# A nanobody against a Streptomyces MarR family regulator

The target is a transcriptional regulator of the MarR family from Streptomyces, or possibly one domain of it. The site has two parts: a helix near the start of the chain, and a loop near the end together with the strand that leads into it.

Target sequence: MLGEMVLNFMAAHPDEAFTATAISRSIERSSGAIANSLVTLAKRGTVRQVTDQPRRYQYVPAQDASSATAGN

Starting nanobody sequence: QVQLVESGGGLVQAGGSLRLSCAASGFTGTARMAWWYRQAPGKEREWVAAISLRFDMTWYADSVKGRFTISRDNAKNTVYLQMNSLKPEDTAVYYCNVLVEDSSGNRWDYWGQGTQVTVSA

In silico complex, binder last:
């Protein structure tokens, strides 16, 4: 549930990179729990870490269905 | 065949209102998120509004907050953008974008072809 809320929030702002603290302010959940969710989401490839100090994550866009079709 | 069809665009005077619709058909899977984007001539496409279809959470760009409302109709598989107090700066092609998760857990972005909104001074 928290991981999905974090992912949805980040997907709503796909061009922005966020710290766990910034996400915590926006969805009003523990920044520590969000940081753990971000690590899990990054391992799954749904977000990606873009800076180290501070750690910032950005949404990874889903596959584009209209451009992914190669067949006739 | 999956299709997203935007409608409701047109020419309107500043201060007026329009309601855009994005009708979805042919999906297999679960729609998770929907967005409206817009692109004015000579500018990059910009995000306007988003809705999480599971949580009914909504988000807006600062430039439209308080004037635009994103919503959905569960029964009609349709997403809306109600645009009030329109300004000439809102002139753009508006695009609907929907994220669908298939039964295998893969995530797919679908895009409509866009509908023109023109706001005259």
């Amino acid at each position: 549930m928290l991981g999905e809320m974090v992912l949805n929030f980040m997907a709503a702002h796909p061009d922005e990179a966020f710290t766990a603290t910034a996400i915590s302010r926006s969805i009003e959940r523990s920044s520590g729990a969000i940081a753990n969710s971000l690590v899990t989401l990054a391992k799954r490839g749904t977000v990606r870490q873009v800076t180290d100090q501070p750690r910032r994550y950005q949404y990874v866009p889903a596959q584009d269905a209209s451009s992914a079709t190669a067949g006739n | 065949q999956v299709q997203l069809v935007e409608s409701g665009g047109g020419l309107v005077q500043a201060g007026g209102s329009l309601r855009l619709s994005c009708a979805a058909s042919g999906f297999t899977g679960t729609a998770r998120m929907a967005w409206w984007y817009r692109q004015a001539p000579g500018k990059e496409r910009e995000w306007v509004a988003a809705i999480s279809l599971r949580f009914d959470m909504t988000w807006y760009a600062d430039s439209v907050k308080g004037r635009f409302t994103i919503s959905r109709d569960n029964a009609k598989n349709t997403v809306y953008l109600q645009m009030n107090s329109l300004k000439p700066e809102d002139t753009a092609v508006y695009y609907c974008n929907v994220l669908v998760e298939d039964s295998s857990g893969n995530r797919w972005d679908y895009w409509g072809q866009g509908t023109q909104v023109t706001v005259s001074a």

Residues are numbered sequentially along each chain, not by an antibody scheme. All structures and outcomes here are computed, and none comes from an experiment.

At the start, the binder's CDR1, CDR2 and framework residue W47 meet the target from M1 to H13, along the helix. CDR3 runs beside the target's loop from V60 to A65 and also reaches its T46 and Y59. Every substitution is in the binder, and each mutant is built from the best design so far and compared with it.

## Contacts across the helix and the loop

The first mutant, S52L/L99T/Y110W, has much weaker predicted binding. In the starting binder, S52 hydrogen-bonds to the target's N8, L99 only grazes its Y59 and A62, and Y110 rests against its A65. Leucine cannot make the serine's side-chain bond, but the mutant has no reliable placement on the target, and none of the three substitutions can be singled out.

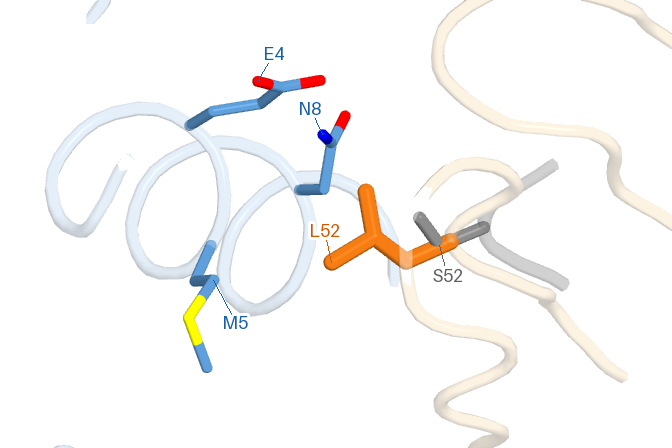
Close-up of S52L near the target's E4, M5 and N8, with the old side chain gray, the new one orange and target residues blue. Throughout, dashed lines are the polar contacts of just the one model drawn; only those that persist from model to model count as bonds in the text.

F55Y/R107H/D109F comes out far behind in the prediction, with its position on the target uncertain. The binder's F55 lies against the target's M1, E4 and M5, while R107 hydrogen-bonds to the target's Y59 and V60 backbone. Histidine may be too short to replace that arginine, though the other substitutions could also matter.

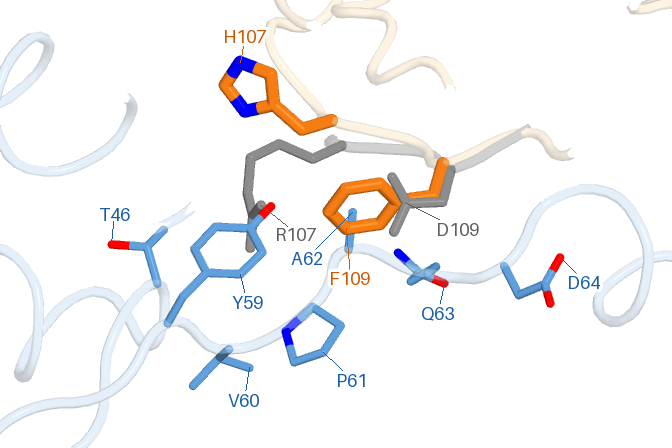
D109F and R107H beside the target's T46 and Y59 to D64.

With A50G, predicted binding is much weaker, and no dependable complex emerges. The binder's A50 touches the target's A12, and glycine removes the methyl group available for that contact. In this version of the interface, the small nonpolar contact may be important.

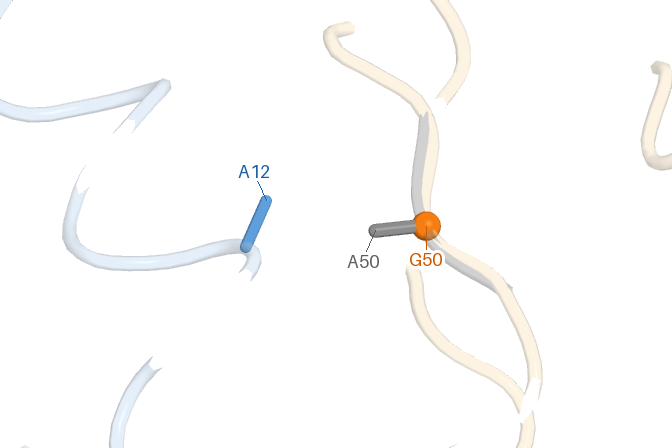
A50G next to the target's A12.

F55W greatly weakens predicted binding and leaves the binding geometry unresolved. Tryptophan keeps the aromatic character of phenylalanine but adds a second ring, which may fit poorly against the target's M1, E4 and M5.

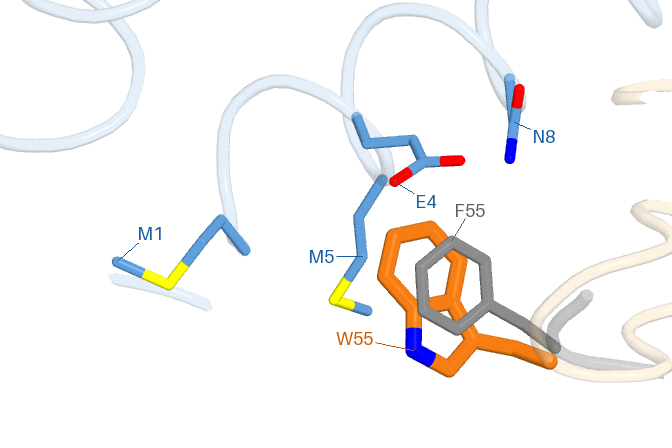
F55W among the target's M1, E4, M5 and N8.

W108F comes out behind in the prediction. The binder's W108 covers the target's Q63 and A65, and a phenylalanine offers less surface there. That could explain the loss, but the mutant's contacts are too uncertain to check.

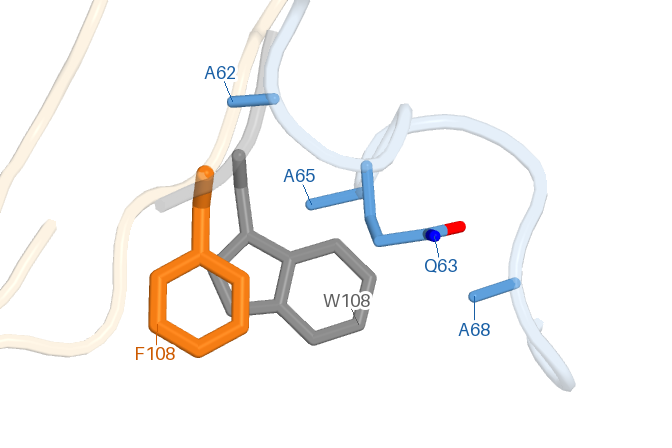
W108F near the target's A62, Q63, A65 and A68.

For F55M/D109N/Y110D, predicted binding is far weaker and the placement unreliable. The mutant gives up two aromatic rings, one at the start of the helix and one against the target's A65. It also alters the binder's D109, whose backbone pairs with the target's Q63 and A65. These effects cannot be separated.

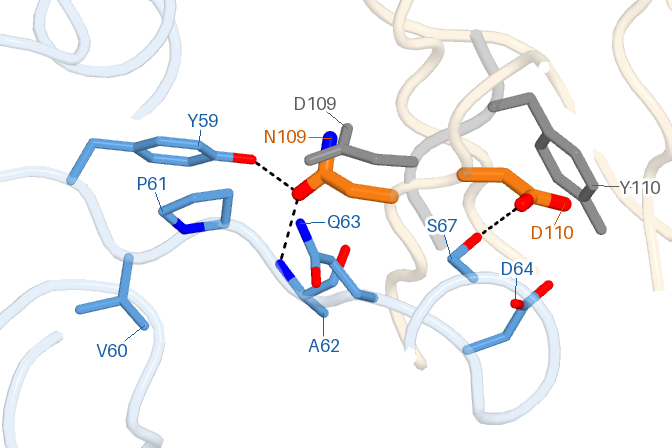
D109N and Y110D along the target's Y59 to D64 and S67.

S52R falls far behind in the prediction, without a trustworthy arrangement of the two proteins. Arginine might seem to suit the target's nearby E4, but it is much longer than the serine that bonds to the target's N8. There is probably too little room for it.

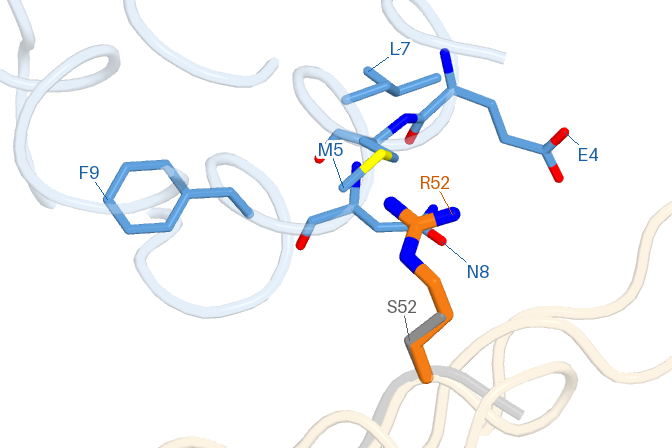
S52R facing the target's E4, M5, L7, N8 and F9.

M33R also makes predicted binding much weaker, and its contacts cannot be assigned. The binder's M33 nestles against the target's N8, A11 and A12. This uncharged patch plausibly suits methionine better than a charged group that needs water or a partner.

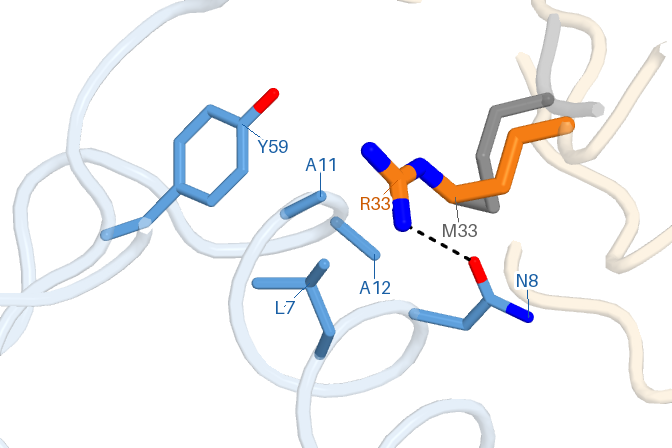
M33R near the target's L7, N8, A11, A12 and Y59.

Y110E comes out well behind in the prediction, with no settled position on the target. A short, charged side chain replaces the ring that rests on the target's A65. Alanine offers a carboxylate nothing to pair with, so the loss of nonpolar contact is a likely cause.

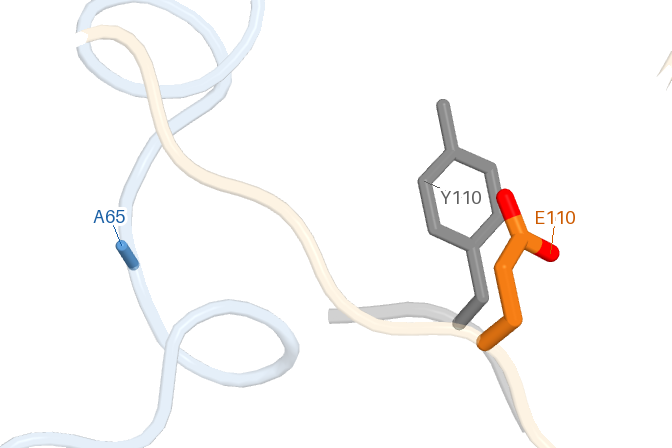
Y110E beside the target's A65.

## CDR2 and the helix face

W59L gives stronger predicted binding and becomes the best design so far. The tryptophan touches the target's N8, F9, A12 and H13, whereas leucine keeps N8 and F9 and reaches M5 and I27, a largely hydrophobic group that suits a branched aliphatic side chain.

Neighboring contacts move too. The binder's M33 trades the target's A11 and A12 for L7. The binder's W35 moves its hydrogen bond from the backbone of the target's A11 to that of N8, and gains contact with A12. The smaller residue seems to let the helix settle differently against the binder.

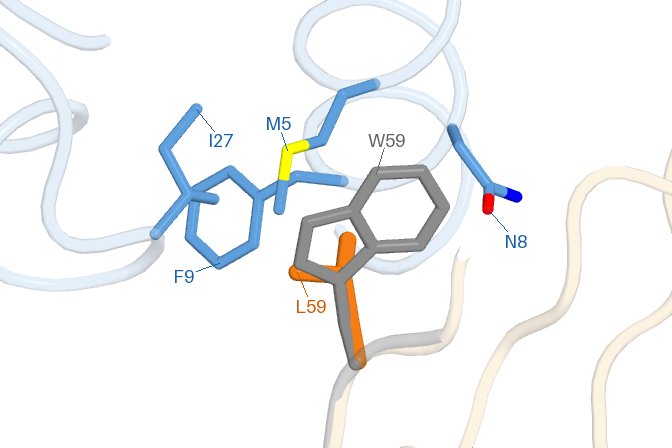
W59L among the target's M5, N8, F9 and I27.

On this new background, S52V has much weaker predicted binding and no clear placement. The binder's S52 now hydrogen-bonds to the target's E4 and, through its backbone, to N8. Valine lacks the hydroxyl and is bulkier, and either difference may be costly in these surroundings.

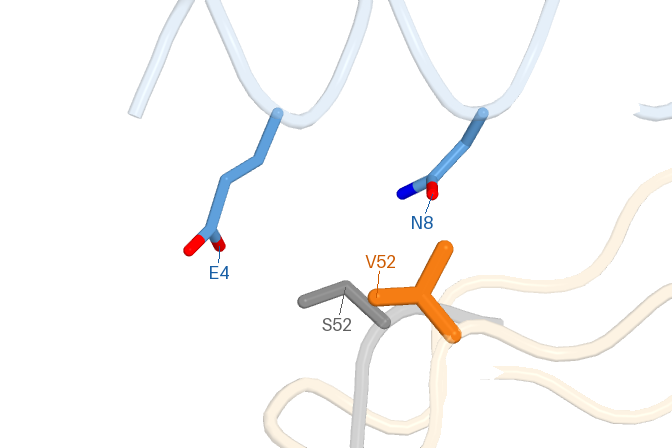
S52V next to the target's E4 and N8.

A50G, now combined with W59L, comes out far ahead in the prediction and is carried forward. Alanine and glycine each only brush the target's N8, but with glycine the binder's W35 gains side-chain contact and another hydrogen bond with N8. Removing the methyl group probably makes room for this.

The same substitution was harmful when the binder's A50 lay against the target's A12. W59L has changed its surroundings, which shows why the result of a substitution holds only for the background in which it is tried.

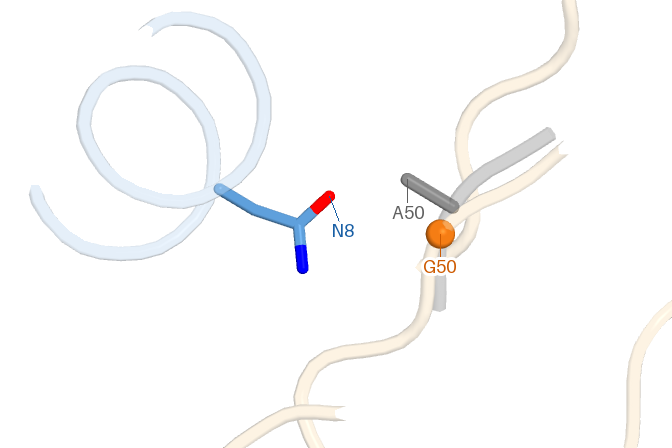
A50G next to the target's N8.

Predicted binding is stronger with S52V/E101R/D109T, and all three substitutions join the best design so far. The binder's V52 replaces a hydrogen bond to the target's E4 with close contacts to E4 and N8. Position 101 has no lasting target contact before or after, and T109 keeps the backbone bonds to the target's Q63 and A65.

No single substitution can take the credit. Valine, unfavorable earlier, may be accommodated because of G50 or because of the two accompanying changes.

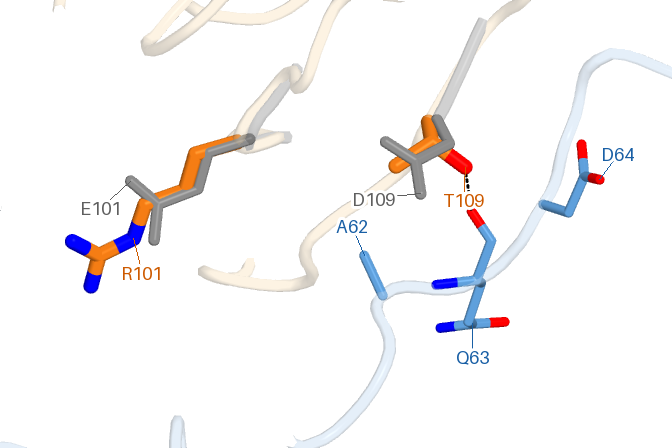
D109T and E101R, with the target's A62, Q63 and D64.

## The surroundings of target N8 and the CDR3 pairing

A34H makes predicted binding much weaker. The binder's A34 skims the target's N8, while histidine makes no consistent contact. The binder's M33 loses the target's E4, and W35 picks up A12. The larger residue may disturb these two neighbors, although the small changes in contact do not fully explain so large a loss.

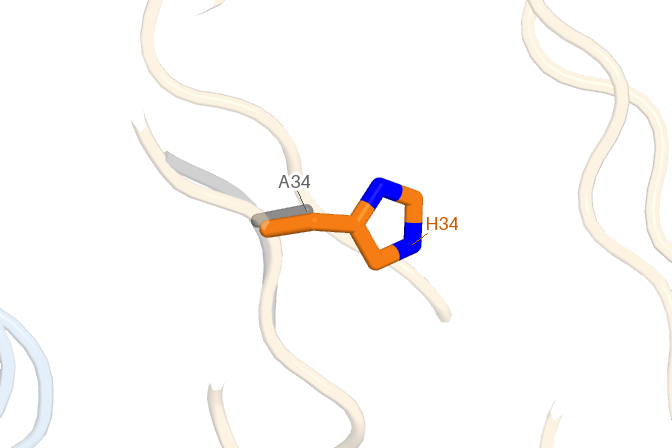
Close-up of A34H, with no target residue near enough to be drawn.

T109S leaves predicted binding about the same, so threonine stays. Both residues bond to the target's Q63 and A65 through the backbone, which is presumably why the missing methyl group matters little.

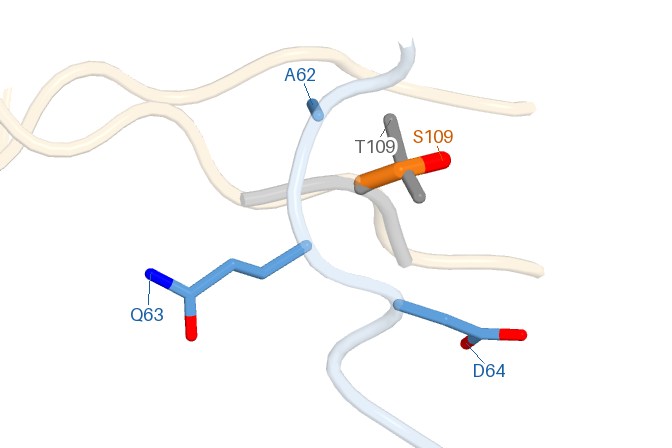
T109S beside the target's A62, Q63 and D64.

L59P comes out far behind in the prediction and cannot be placed with confidence. Proline lacks the reach of leucine toward the target's M5, F9 and I27. It also restricts the backbone and removes its amide hydrogen, so it may distort this part of the binder.

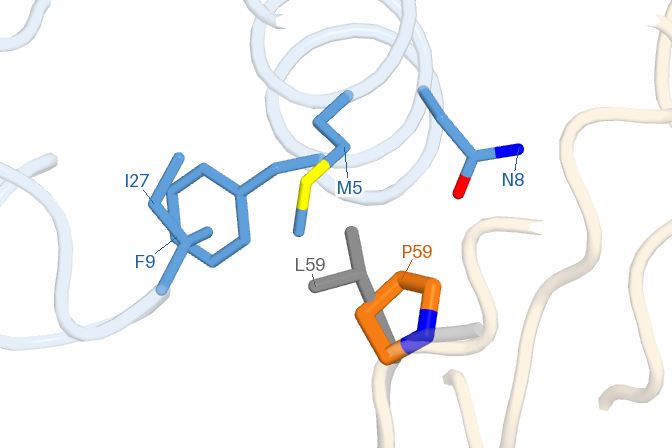
L59P among the target's M5, N8, F9 and I27.

N106G is roughly level in the prediction and is not kept. The asparagine has only a glancing contact with the target's Q63, and glycine has no steady contact, suggesting that this side chain contributes little.

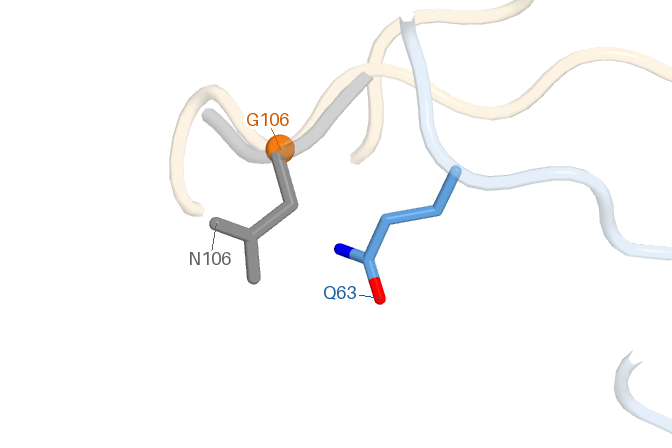
N106G near the target's Q63.

Restoring alanine with G50A makes predicted binding much weaker. Position 50 still just brushes the target's N8, but the binder's W35 loses its side-chain contact and hydrogen bond with N8, and the backbone of the binder's I51 loses its bond to N8 too. This supports the inference that, with L59 present, glycine leaves room for N8 to meet its partners.

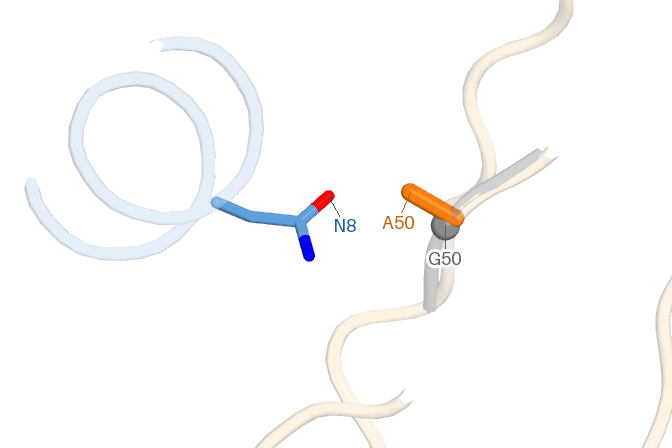
G50A next to the target's N8.

R107L comes out far behind in the prediction. Leucine retains the backbone pairing with the target's Q63, but loses arginine's contacts with T46 and A62 and its hydrogen bonds to Y59 and the V60 backbone. Backbone pairing alone appears insufficient here, and both the length and the polar tip of arginine seem to count.

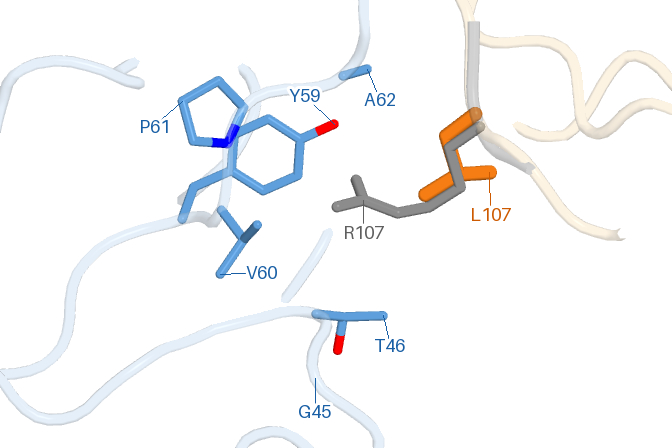
R107L near the target's G45, T46 and Y59 to A62.

## The whole interface

The best design overall carries A50G/S52V/W59L/E101R/D109T. Its predicted binding is much stronger than that of the starting nanobody, and its interface is modelled with confidence.

Final sequence: QVQLVESGGGLVQAGGSLRLSCAASGFTGTARMAWWYRQAPGKEREWVAGIVLRFDMTLYADSVKGRFTISRDNAKNTVYLQMNSLKPEDTAVYYCNVLVRDSSGNRWTYWGQGTQVTVSA

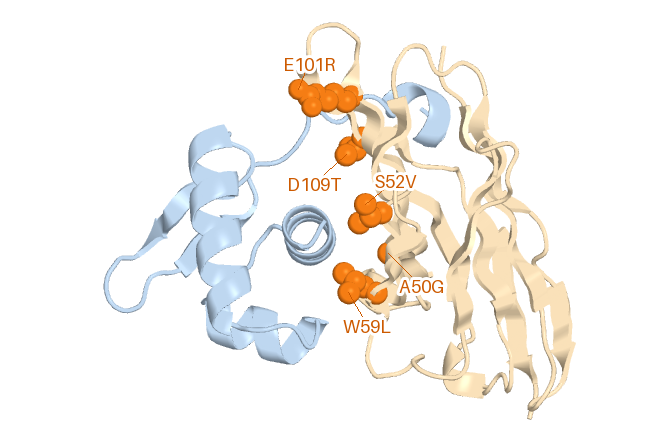
The final complex, with the target pale blue, the binder pale orange and side chains that differ from the start as orange spheres.

On the helix, the predictions favor a binder that closely surrounds the target's N8. The binder's W35 and I51 backbone supply hydrogen bonds, while M33 and V52 lie alongside. Leucine at binder position 59 suits the target's M5, F9 and I27, and glycine at 50 is favored once that leucine is present. The binder's F55 and M57 cover the start of the helix, and its R32 forms a salt bridge with the target's E4.

Along the loop, the predictions favor backbone pairing with the target's Q63 and A65, supported by arginine at binder position 107, tryptophan at 108 and tyrosine at 110. There is some freedom at 106, which accepts glycine, and at 109, where serine and threonine do about equally well.

The predictions argue against added bulk at binder positions 34 and 55, arginine at 33 or 52, proline at 59, leucine at 107, a smaller ring at 108 and glutamate at 110. At 50 and 52, the favored side chain depends on the rest of the binder, so these positions are best judged together with their neighbors.